# Nanobody substitutions against a bacterial carrier domain-containing protein

The target was a bacterial carrier domain-containing protein: MSNSADRLRQAADSEDEIEHVILGHIKADFVADAACELHPETSLEGVVDSTAIMELVVWIEGVFGFTVELDDITPDNFGSVRQLARWIARNTNRKGC

The starting nanobody, numbered sequentially along its chain, was: QVQLQESGGGLVQPGGSLRLSCAASGSIFSIALAGWYRQDPGKGRELVALILSPLSINYAGSVKGRFTISRDNAKNTVYLEMSSLKPEDTAVYYCNAAIFPKFLSKEEFWGQGTQVTVSS

A model of the two together, with the target as the first chain:
């Protein structure tokens, strides 16, 4: 039995799960107003500053178990929660042991 | 304007220890990547250590196990603790840092250098 549909659902579910985890973390630890509307596509500029970015990097390394390099910290990867989740998913899949 | 200032260099006997500090000042929010390089006169700068996070630290093979890089984000300061120093560690040590003065806009800075001399 081919599980191609299951693998596609698992990949999408993993990215969605990563997205949800990141949203919760940013809202809890980096946003002072609990009523702040933060969506996966929302630009993180103005939501997190450069200090928060580096704290987020440390958190990502600890939670997702891979090493972040300076060249990874770019607008394409860190510009929004959605972009960040996609980047994290690529790194956990490519570096899977 | 961001400035990096090294301190802690000096003359020490072989087997001795030194602690280098690199203090960042000016309009900065956080140091992203920081490192130490060293240079003999007339040669290029050689990487000694890099730190991005507690999990992302890299050392040159010649110093691994003897040198420790660390950072104190509250003080915007990076340290290099050097132990078991050898004459071949004699060099000018430079601090290098990538800093985010604006959202995700990286700028790189160098310190002026501090002399470390290990002599018998």
């Amino acid at each position: 039995m081919s599980n191609s549909a299951d693998r596609l659902r698992q990949a999408a579910d993993s990215e969605d799960e990563i997205e949800h985890v990141i949203l919760g973390h940013i809202k809890a630890d980096f946003v002072a107003d609990a009523a702040c509307e933060l969506h996966p596509e929302t630009s993180l500029e103005g939501v997190v500053d450069s200090t928060a970015i580096m704290e987020l990097v440390v958190w990502i390394e600890g939670v997702f178990g891979f090493t972040v390099e300076l060249d990874d910290i770019t607008p394409d990867n860190f510009g929004s929660v959605r972009q960040l989740a996609r980047w994290i998913a690529r790194n956990t899949n490519r570096k899977g042991c | 304007q961001v400035q990096l200032q090294e301190s802690g260099g000096g003359l020490v006997q072989p087997g001795g220890s030194l602690r280098l500090s690199c203090a960042a000042s000016g309009s900065i929010f956080s140091i992203a990547l920081a490192g130490w390089y060293r240079q003999d006169p007339g040669k290029g700068r050689e990487l000694v250590a890099l730190i991005l996070s507690p999990l992302s630290i890299n050392y040159a093979g010649s110093v691994k196990g003897r040198f420790t890089i660390s950072r104190d984000n509250a003080k915007n300061t990076v340290y290099l603790e050097m132990s078991s120093l050898k004459p071949e560690d004699t060099a000018v040590y430079y601090c290098n840092a990538a800093i985010f003065p604006k959202f995700l806009s990286k700028e790189e800075f160098w310190g002026q250098g501090t002399q470390v001399t290990v002599s018998s």

All structures and binding effects described here were computed rather than measured, and only experiments could confirm them.

## Asp53 and Gly56

With aspartate in place of Ser53 and glycine in place of Ser56, both in the binder's CDR2, the first variant scored below the starting design. Neither had a reliable placement on the target, so contacts could not explain the difference. The start remained the running best.

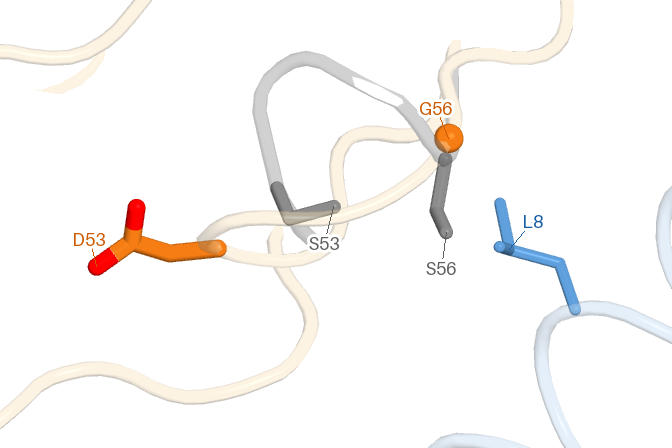
Asp53 and Gly56 near the target's Leu8, with the old binder laid onto the new pose, old side chains in gray, new ones in orange and target residues in blue. Each close-up shows one of several predicted models, with close polar atoms joined by dashes; the text follows the consensus of the predictions, so the two can differ.

## Lys54, Tyr100, Val103 and Asp104

Lysine in place of Pro54 in CDR2, with tyrosine in place of Phe100, valine in place of Phe103 and aspartate in place of Leu104 in CDR3, gave a poorer predicted binder. Both loops became less hydrophobic, but the binding position stayed uncertain.

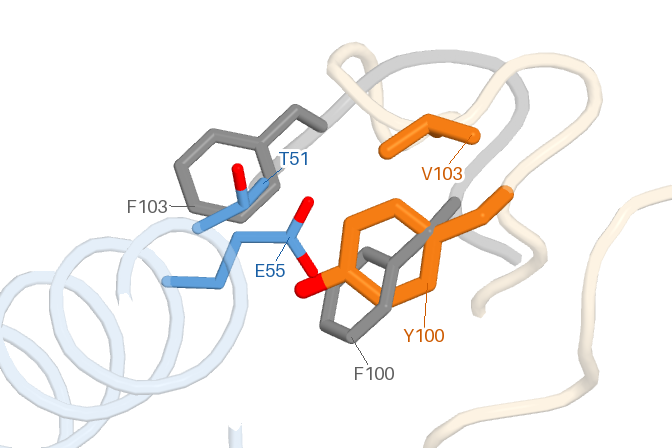
The binder's Tyr100 and Val103 with the target's Thr51 and Glu55, the old binder superimposed.

## His53, Ile54, Tyr103 and Val104

This variant had histidine in place of Ser53, isoleucine in place of Pro54, tyrosine in place of Phe103 and valine in place of Leu104, and was predicted to bind more weakly than the start. Again, no trustworthy interface emerged to show why.

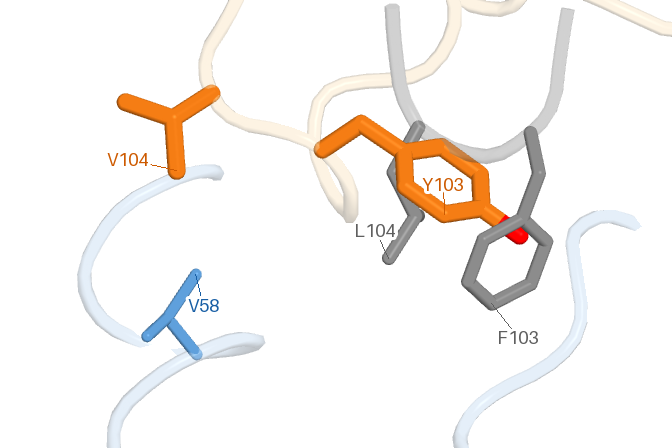
The binder's Tyr103 and Val104 with the target's Val58, the old binder overlaid.

## Glu58 and Leu103

Glutamate in place of Asn58 and leucine in place of Phe103 had a negative predicted effect. Adding a charge to CDR2 and removing a ring from CDR3 left the binder's placement unresolved.

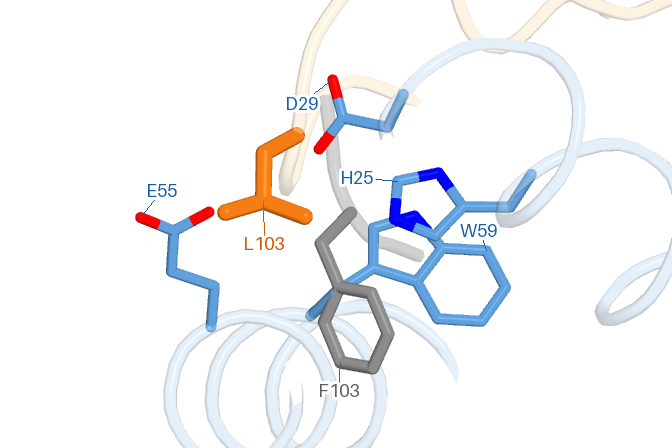
The binder's Leu103 with the target's His25, Asp29, Glu55 and Trp59, the old binder superimposed.

## Asn53 and Phe104

Asparagine in place of Ser53, paired with phenylalanine in place of Leu104, scored below the running best. Both side chains grew, but their contacts were too uncertain to interpret.

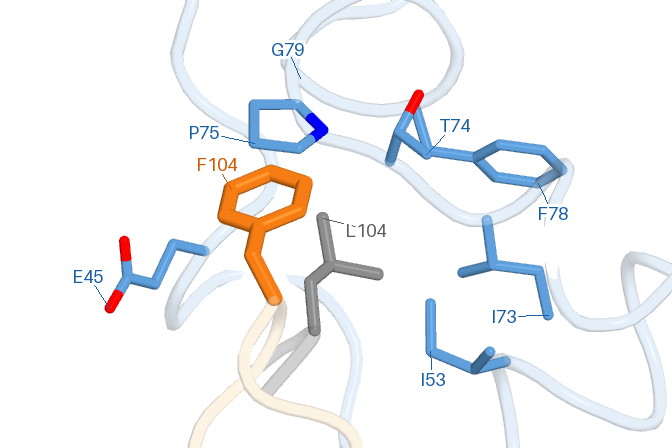
The binder's Phe104 with target residues including Ile73, Pro75 and Phe78.

## Tyr52 and Tyr100

Tyrosine in place of both Leu52 and Phe100 made a poorer predicted binder. The added hydroxyl groups had no dependable partners, since the complex was still poorly defined. The starting design was kept.

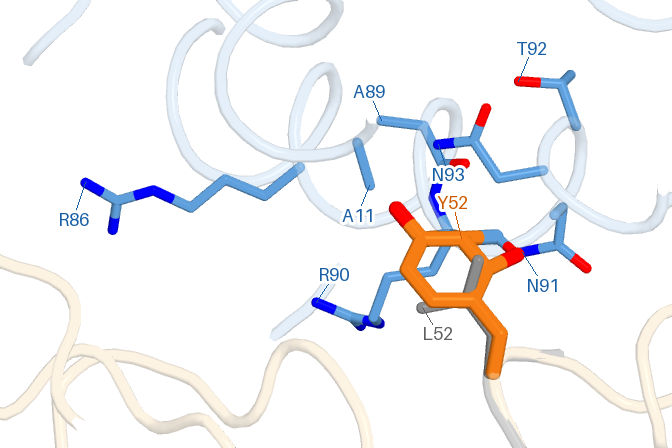
The binder's Tyr52 with target residues including Arg86, Arg90 and Asn93, the old binder overlaid.

## Lys52, Arg56, Leu103 and Phe104

With lysine in place of Leu52, arginine in place of Ser56, leucine in place of Phe103 and phenylalanine in place of Leu104, the nanobody was predicted to bind more tightly. It became the running best, and a well-defined interface appeared.

In CDR2, Lys52 and Arg56 both formed salt bridges with the target's helical Glu61. Lys52 also lay against the target's Met54 and hydrogen-bonded to the Val68 backbone, while Arg56 rested on the target's Val58 and hydrogen-bonded to the Glu61 backbone. Long basic side chains can cover nonpolar surface with their stems while their tips reach an acid.

In CDR3, Leu103 met the target's Leu44, Val48 and Ile53, and Phe104 settled against its Glu45, Ile73, Thr74, Pro75 and Phe78, a largely hydrophobic patch. Each had appeared separately in an earlier variant without a gain, which suggested that the combination mattered, although no substitution was isolated.

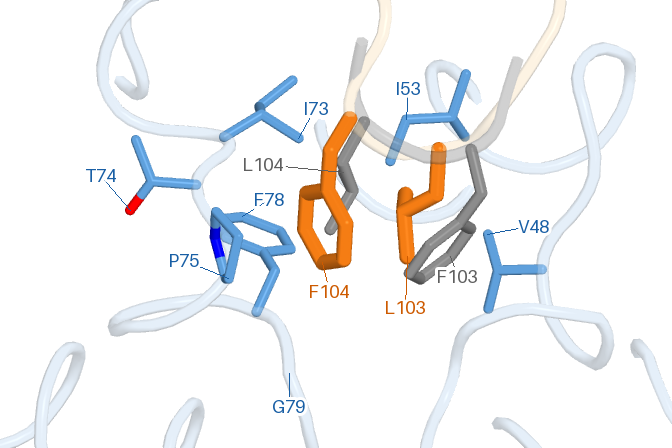
The binder's Leu103 and Phe104 among target residues including Val48, Ile53, Ile73, Pro75 and Phe78.

## Arg52 and Trp104

Arginine in place of Lys52 and tryptophan in place of Phe104 scored below the running best. Although charge and aromatic character were preserved, the binder no longer had a convincing placement. Either larger side chain may have fitted poorly, arginine beside the target's Glu61 and Val68 or tryptophan beside its Pro75 and Phe78.

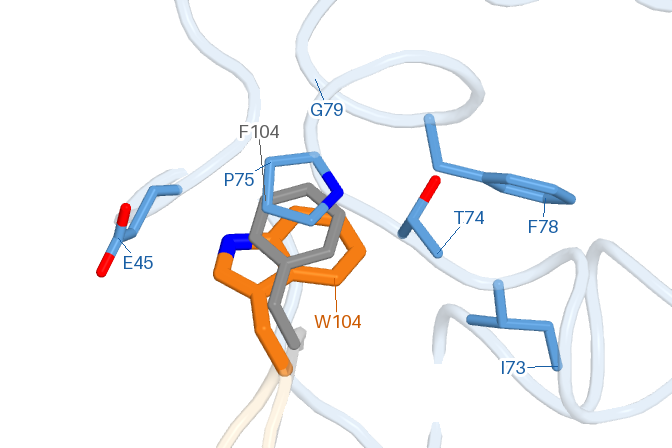
The binder's Trp104 with the target's Glu45, Ile73 to Pro75, Phe78 and Gly79.

## Pro33 and Leu101

The predicted effect of proline in place of Leu33 in CDR1 and leucine in place of Pro101 in CDR3 was positive, and both were carried forward. Leu33 had contacted the target's Leu70, whereas the compact proline ring reached both Leu70 and Met54. Leu101 only grazed the target's Ser50, where Pro101 had made no lasting contact.

Nearby, the binder's Leu50 gained the target's Leu70, and Lys52 gained its Val57. Against this, the binder's Phe29 and Ser53 lost their packing, Arg56 lost its hydrogen bond to the target backbone, and Glu108 approached the target's similarly charged Asp71. A closer hydrophobic fit may have outweighed these costs.

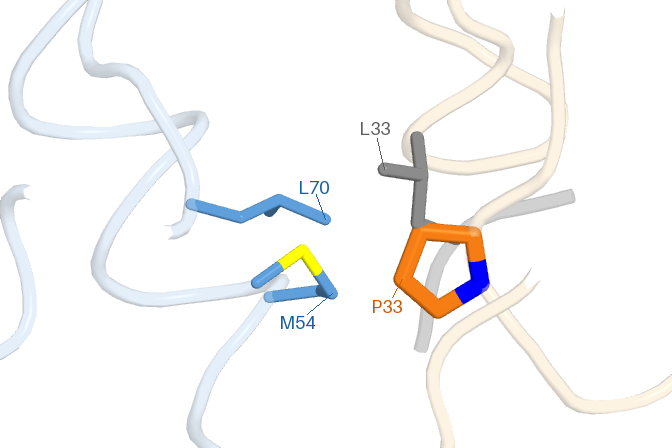
The binder's Pro33 with the target's Met54 and Leu70.

## Phe33 and Thr58

Phenylalanine in place of Pro33 with threonine in place of Asn58 was predicted to bind much more weakly. Pro33 had nestled against the target's Met54 and Leu70, and Asn58 against its Thr67, but the new complex was ill-defined. The aromatic ring may have been too bulky, or the branched threonine a poor fit.

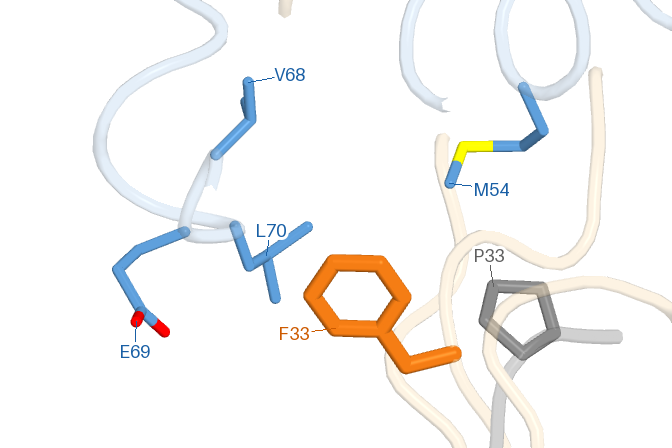
The binder's Phe33 with the target's Met54, Val68, Glu69 and Leu70.

## Ser33 and Gly53

Serine in place of Pro33 and glycine in place of Ser53 scored far below the running best. No reliable binding position remained. Because Ser53 had only brushed the target's Val58, losing proline's nonpolar contact with Met54 and Leu70 was a plausible cause, though both substitutions could also have loosened the loops.

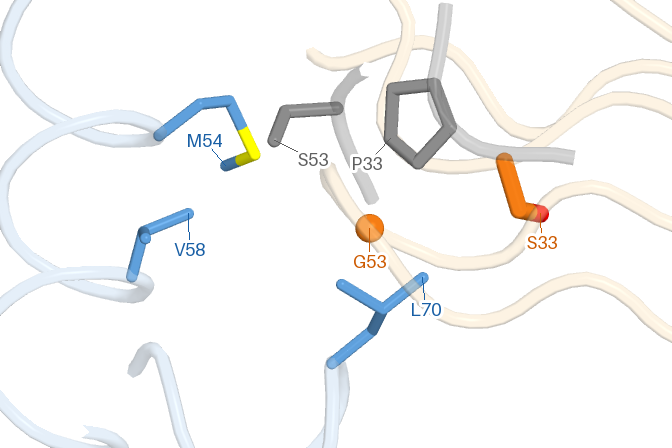
The binder's Ser33 and Gly53 with the target's Met54, Val58 and Leu70.

## Asp50, Ala52, Ala53 and Tyr103

Aspartate in place of Leu50, alanine in place of both Lys52 and Ser53, and tyrosine in place of Leu103 produced a much poorer predicted binder. Its placement was uncertain, with several possible causes. Alanine could not reproduce lysine's salt bridge to the target's Glu61, aspartate put a charge where leucine had covered the target's Leu70, and tyrosine enlarged a side chain that had sat against the target's Leu44 and Ile53.

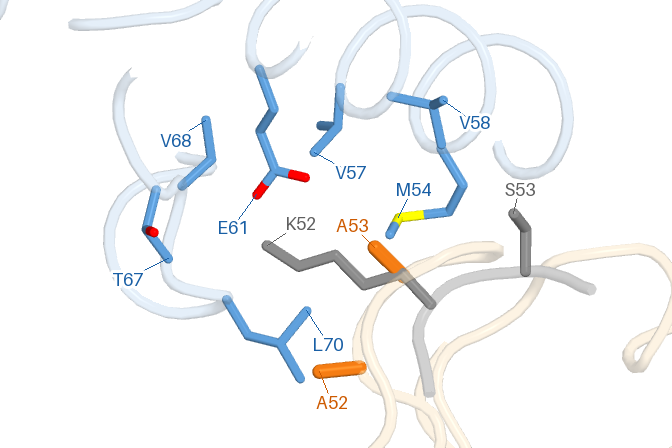
The binder's Ala52 and Ala53 with target residues including Met54, Val57, Glu61 and Val68.

## Ser56 and Tyr103

For serine in place of Arg56 and tyrosine in place of Leu103, the predicted effect was strongly negative. Ser56 still touched the target's Val58, but offered Glu61 a hydrogen bond instead of a salt bridge. Tyr103 hydrogen-bonded to the target's Glu45 and gave up leucine's contacts with Leu44, Val48 and Ile53. The binder's Phe104 shifted onto the target's Leu44 and Ile53, leaving Glu45 and Gly79. The new hydrogen bonds apparently did not make up for the lost charge pairing and packing.

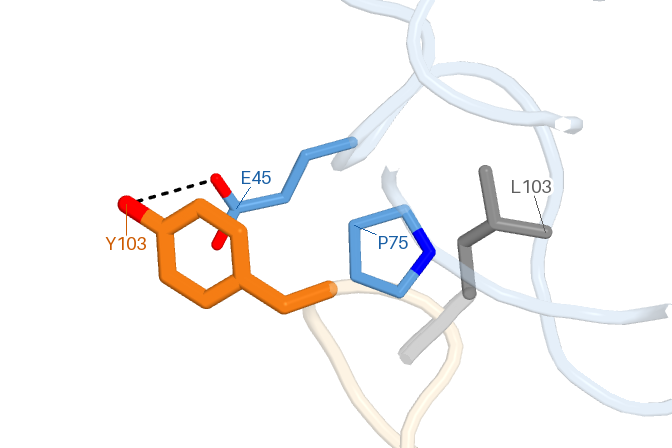
The binder's Tyr103 with the target's Glu45 and Pro75, the old binder superimposed.

## Asp101 and Gly102

With aspartate in place of Leu101 and glycine in place of Lys102, the variant was predicted to bind far more weakly. Both old residues had touched the target only lightly. Gly102 gained a backbone hydrogen bond to the target's Ser50 and Leu103 reached its Ile73, while the binder's Phe100 lost contact with Leu70. These changes hardly explained so large a drop. A more negative, more flexible CDR3 may have suited this acidic target poorly.

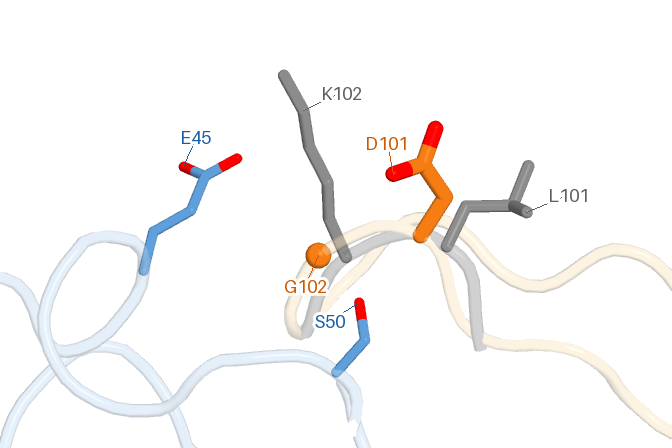
The binder's Asp101 and Gly102 with the target's Glu45 and Ser50.

## Asp55 and Arg106

Aspartate in place of Leu55 in CDR2 and arginine in place of Lys106 in CDR3 gave a better predicted binder, which became the running best. Binder position 55 made no persistent contact before or after. Arg106 kept lysine's salt bridge to the target's Asp71, and also lay against Leu70 and hydrogen-bonded to its backbone. The broad guanidinium group can serve several partners at once, making arginine the likelier source of the gain, though it was not tested alone.

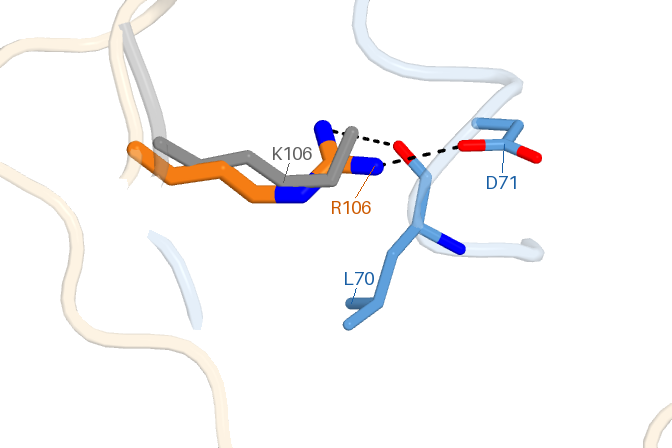
The binder's Arg106 with the target's Leu70 and Asp71.

## Gln101 and His103

Glutamine in place of Leu101 and histidine in place of Leu103 scored well below the running best. Gln101 lost a faint contact with the target's Ser50. His103 kept only the target's Glu45, abandoning Leu44, Ile53 and Ile73, and the binder's Phe104 moved onto Leu44 and Ile53 at the expense of Glu45 and Ile73. The rearrangement resembled that seen with Tyr103, suggesting that polar rings filled this hydrophobic site poorly.

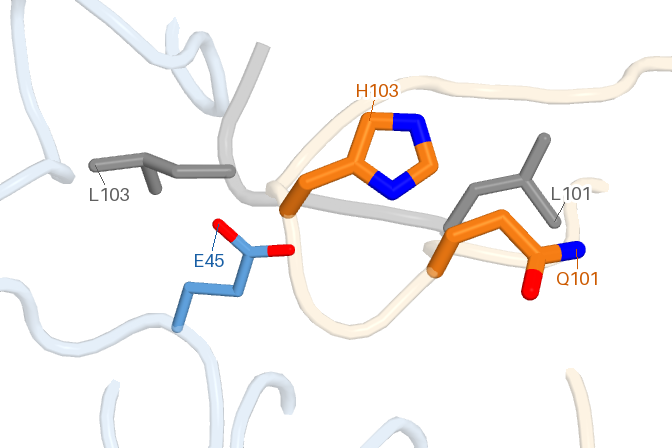
The binder's Gln101 and His103 with the target's Glu45, the old binder overlaid.

## Asn28 and Lys98

Asparagine in place of Ile28 in CDR1 and lysine in place of Ala98 in CDR3 had a large negative predicted effect. Neither residue at binder position 28 made steady contact. Lys98 pressed against the target's Leu70, which alanine had merely skimmed, while the binder's Leu50 and Phe100 both lost that leucine. Lys52 also lost the target's Val57, though Ile31 gained its Thr51. The long, charged Lys98 probably crowded out better hydrophobic partners.

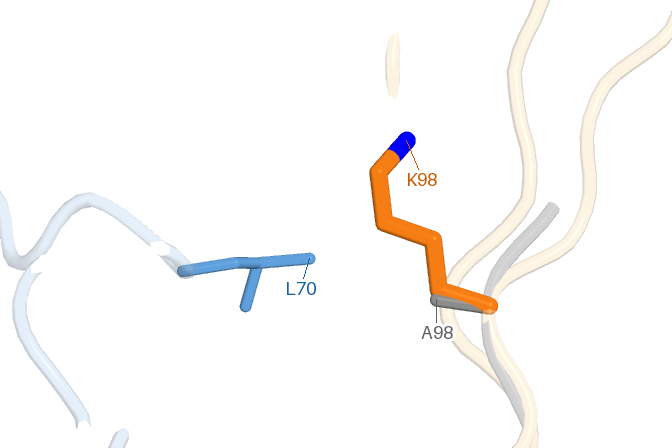
The binder's Lys98 with the target's Leu70.

## Leu52 and Leu100

Leucine in place of both Lys52 and Phe100 was predicted to bind much more weakly, and the interface could no longer be placed reliably. Leucine could supply neither lysine's salt bridge to the target's Glu61 nor its hydrogen bond to the Val68 backbone. It also offered less surface than Phe100, which had spanned the target's Ile53, Met54, Leu70 and Ile73. Either loss could have been responsible.

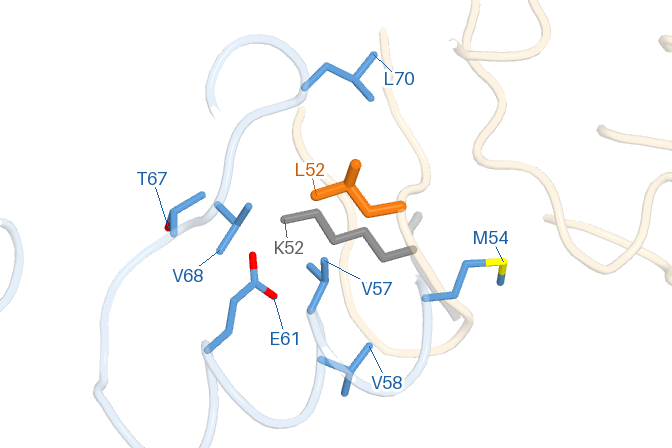
The binder's Leu52 with target residues including Met54, Val57, Glu61 and Val68.

## The overall best design

The best design carried Pro33, Lys52, Asp55, Arg56, Leu101, Leu103, Phe104 and Arg106. It scored far above the start and had a confidently modelled interface.

Its sequence was: QVQLQESGGGLVQPGGSLRLSCAASGSIFSIAPAGWYRQDPGKGRELVALIKSPDRINYAGSVKGRFTISRDNAKNTVYLEMSSLKPEDTAVYYCNAAIFLKLFSREEFWGQGTQVTVSS

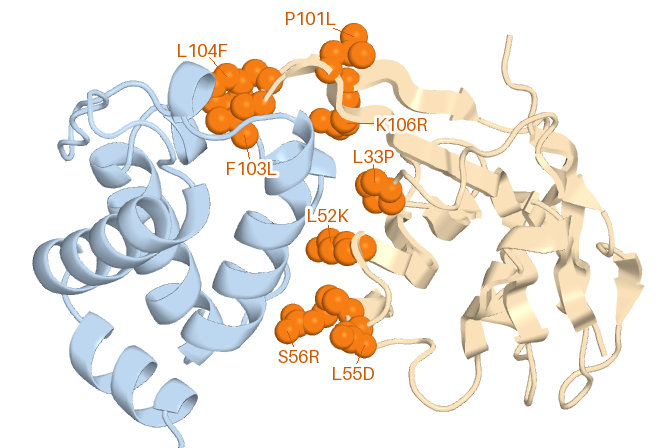
The whole final complex, with the target in pale blue, the binder in pale orange and side chains that differ from the start as orange spheres.

## What the predictions favored

The predictions favored a hydrophobic centre bordered by basic side chains. In the binder, Phe100 covered the target's Ile53, Met54, Leu70 and Ile73, supported by a compact Pro33 on Met54 and by Leu50 on Leu70. The aliphatic Leu103 met the target's Leu44 and Ile53, and the aromatic Phe104 lay on its Ile73, Pro75 and Phe78. At the edges, the binder's Lys52 and Arg56 paired with the target's Glu61, and Arg106 with its Asp71. Lys52 and Arg106 also bonded to the target backbone. The binder's Glu108 remained near the target's Asp71, a possible repulsion that went untested.

Because substitutions always came in groups, the cautions rested on inference. The predictions disfavored variants that removed the binder's positive charges at 52 or 56, enlarged Lys52 and Phe104 together, put polar rings at 103, exchanged Pro33 for a bulky or polar residue, or made the CDR3 tip more acidic and flexible. They also favored a small residue at binder position 98 and an uncharged one at 50, leaving the target's Leu70 open to hydrophobic packing.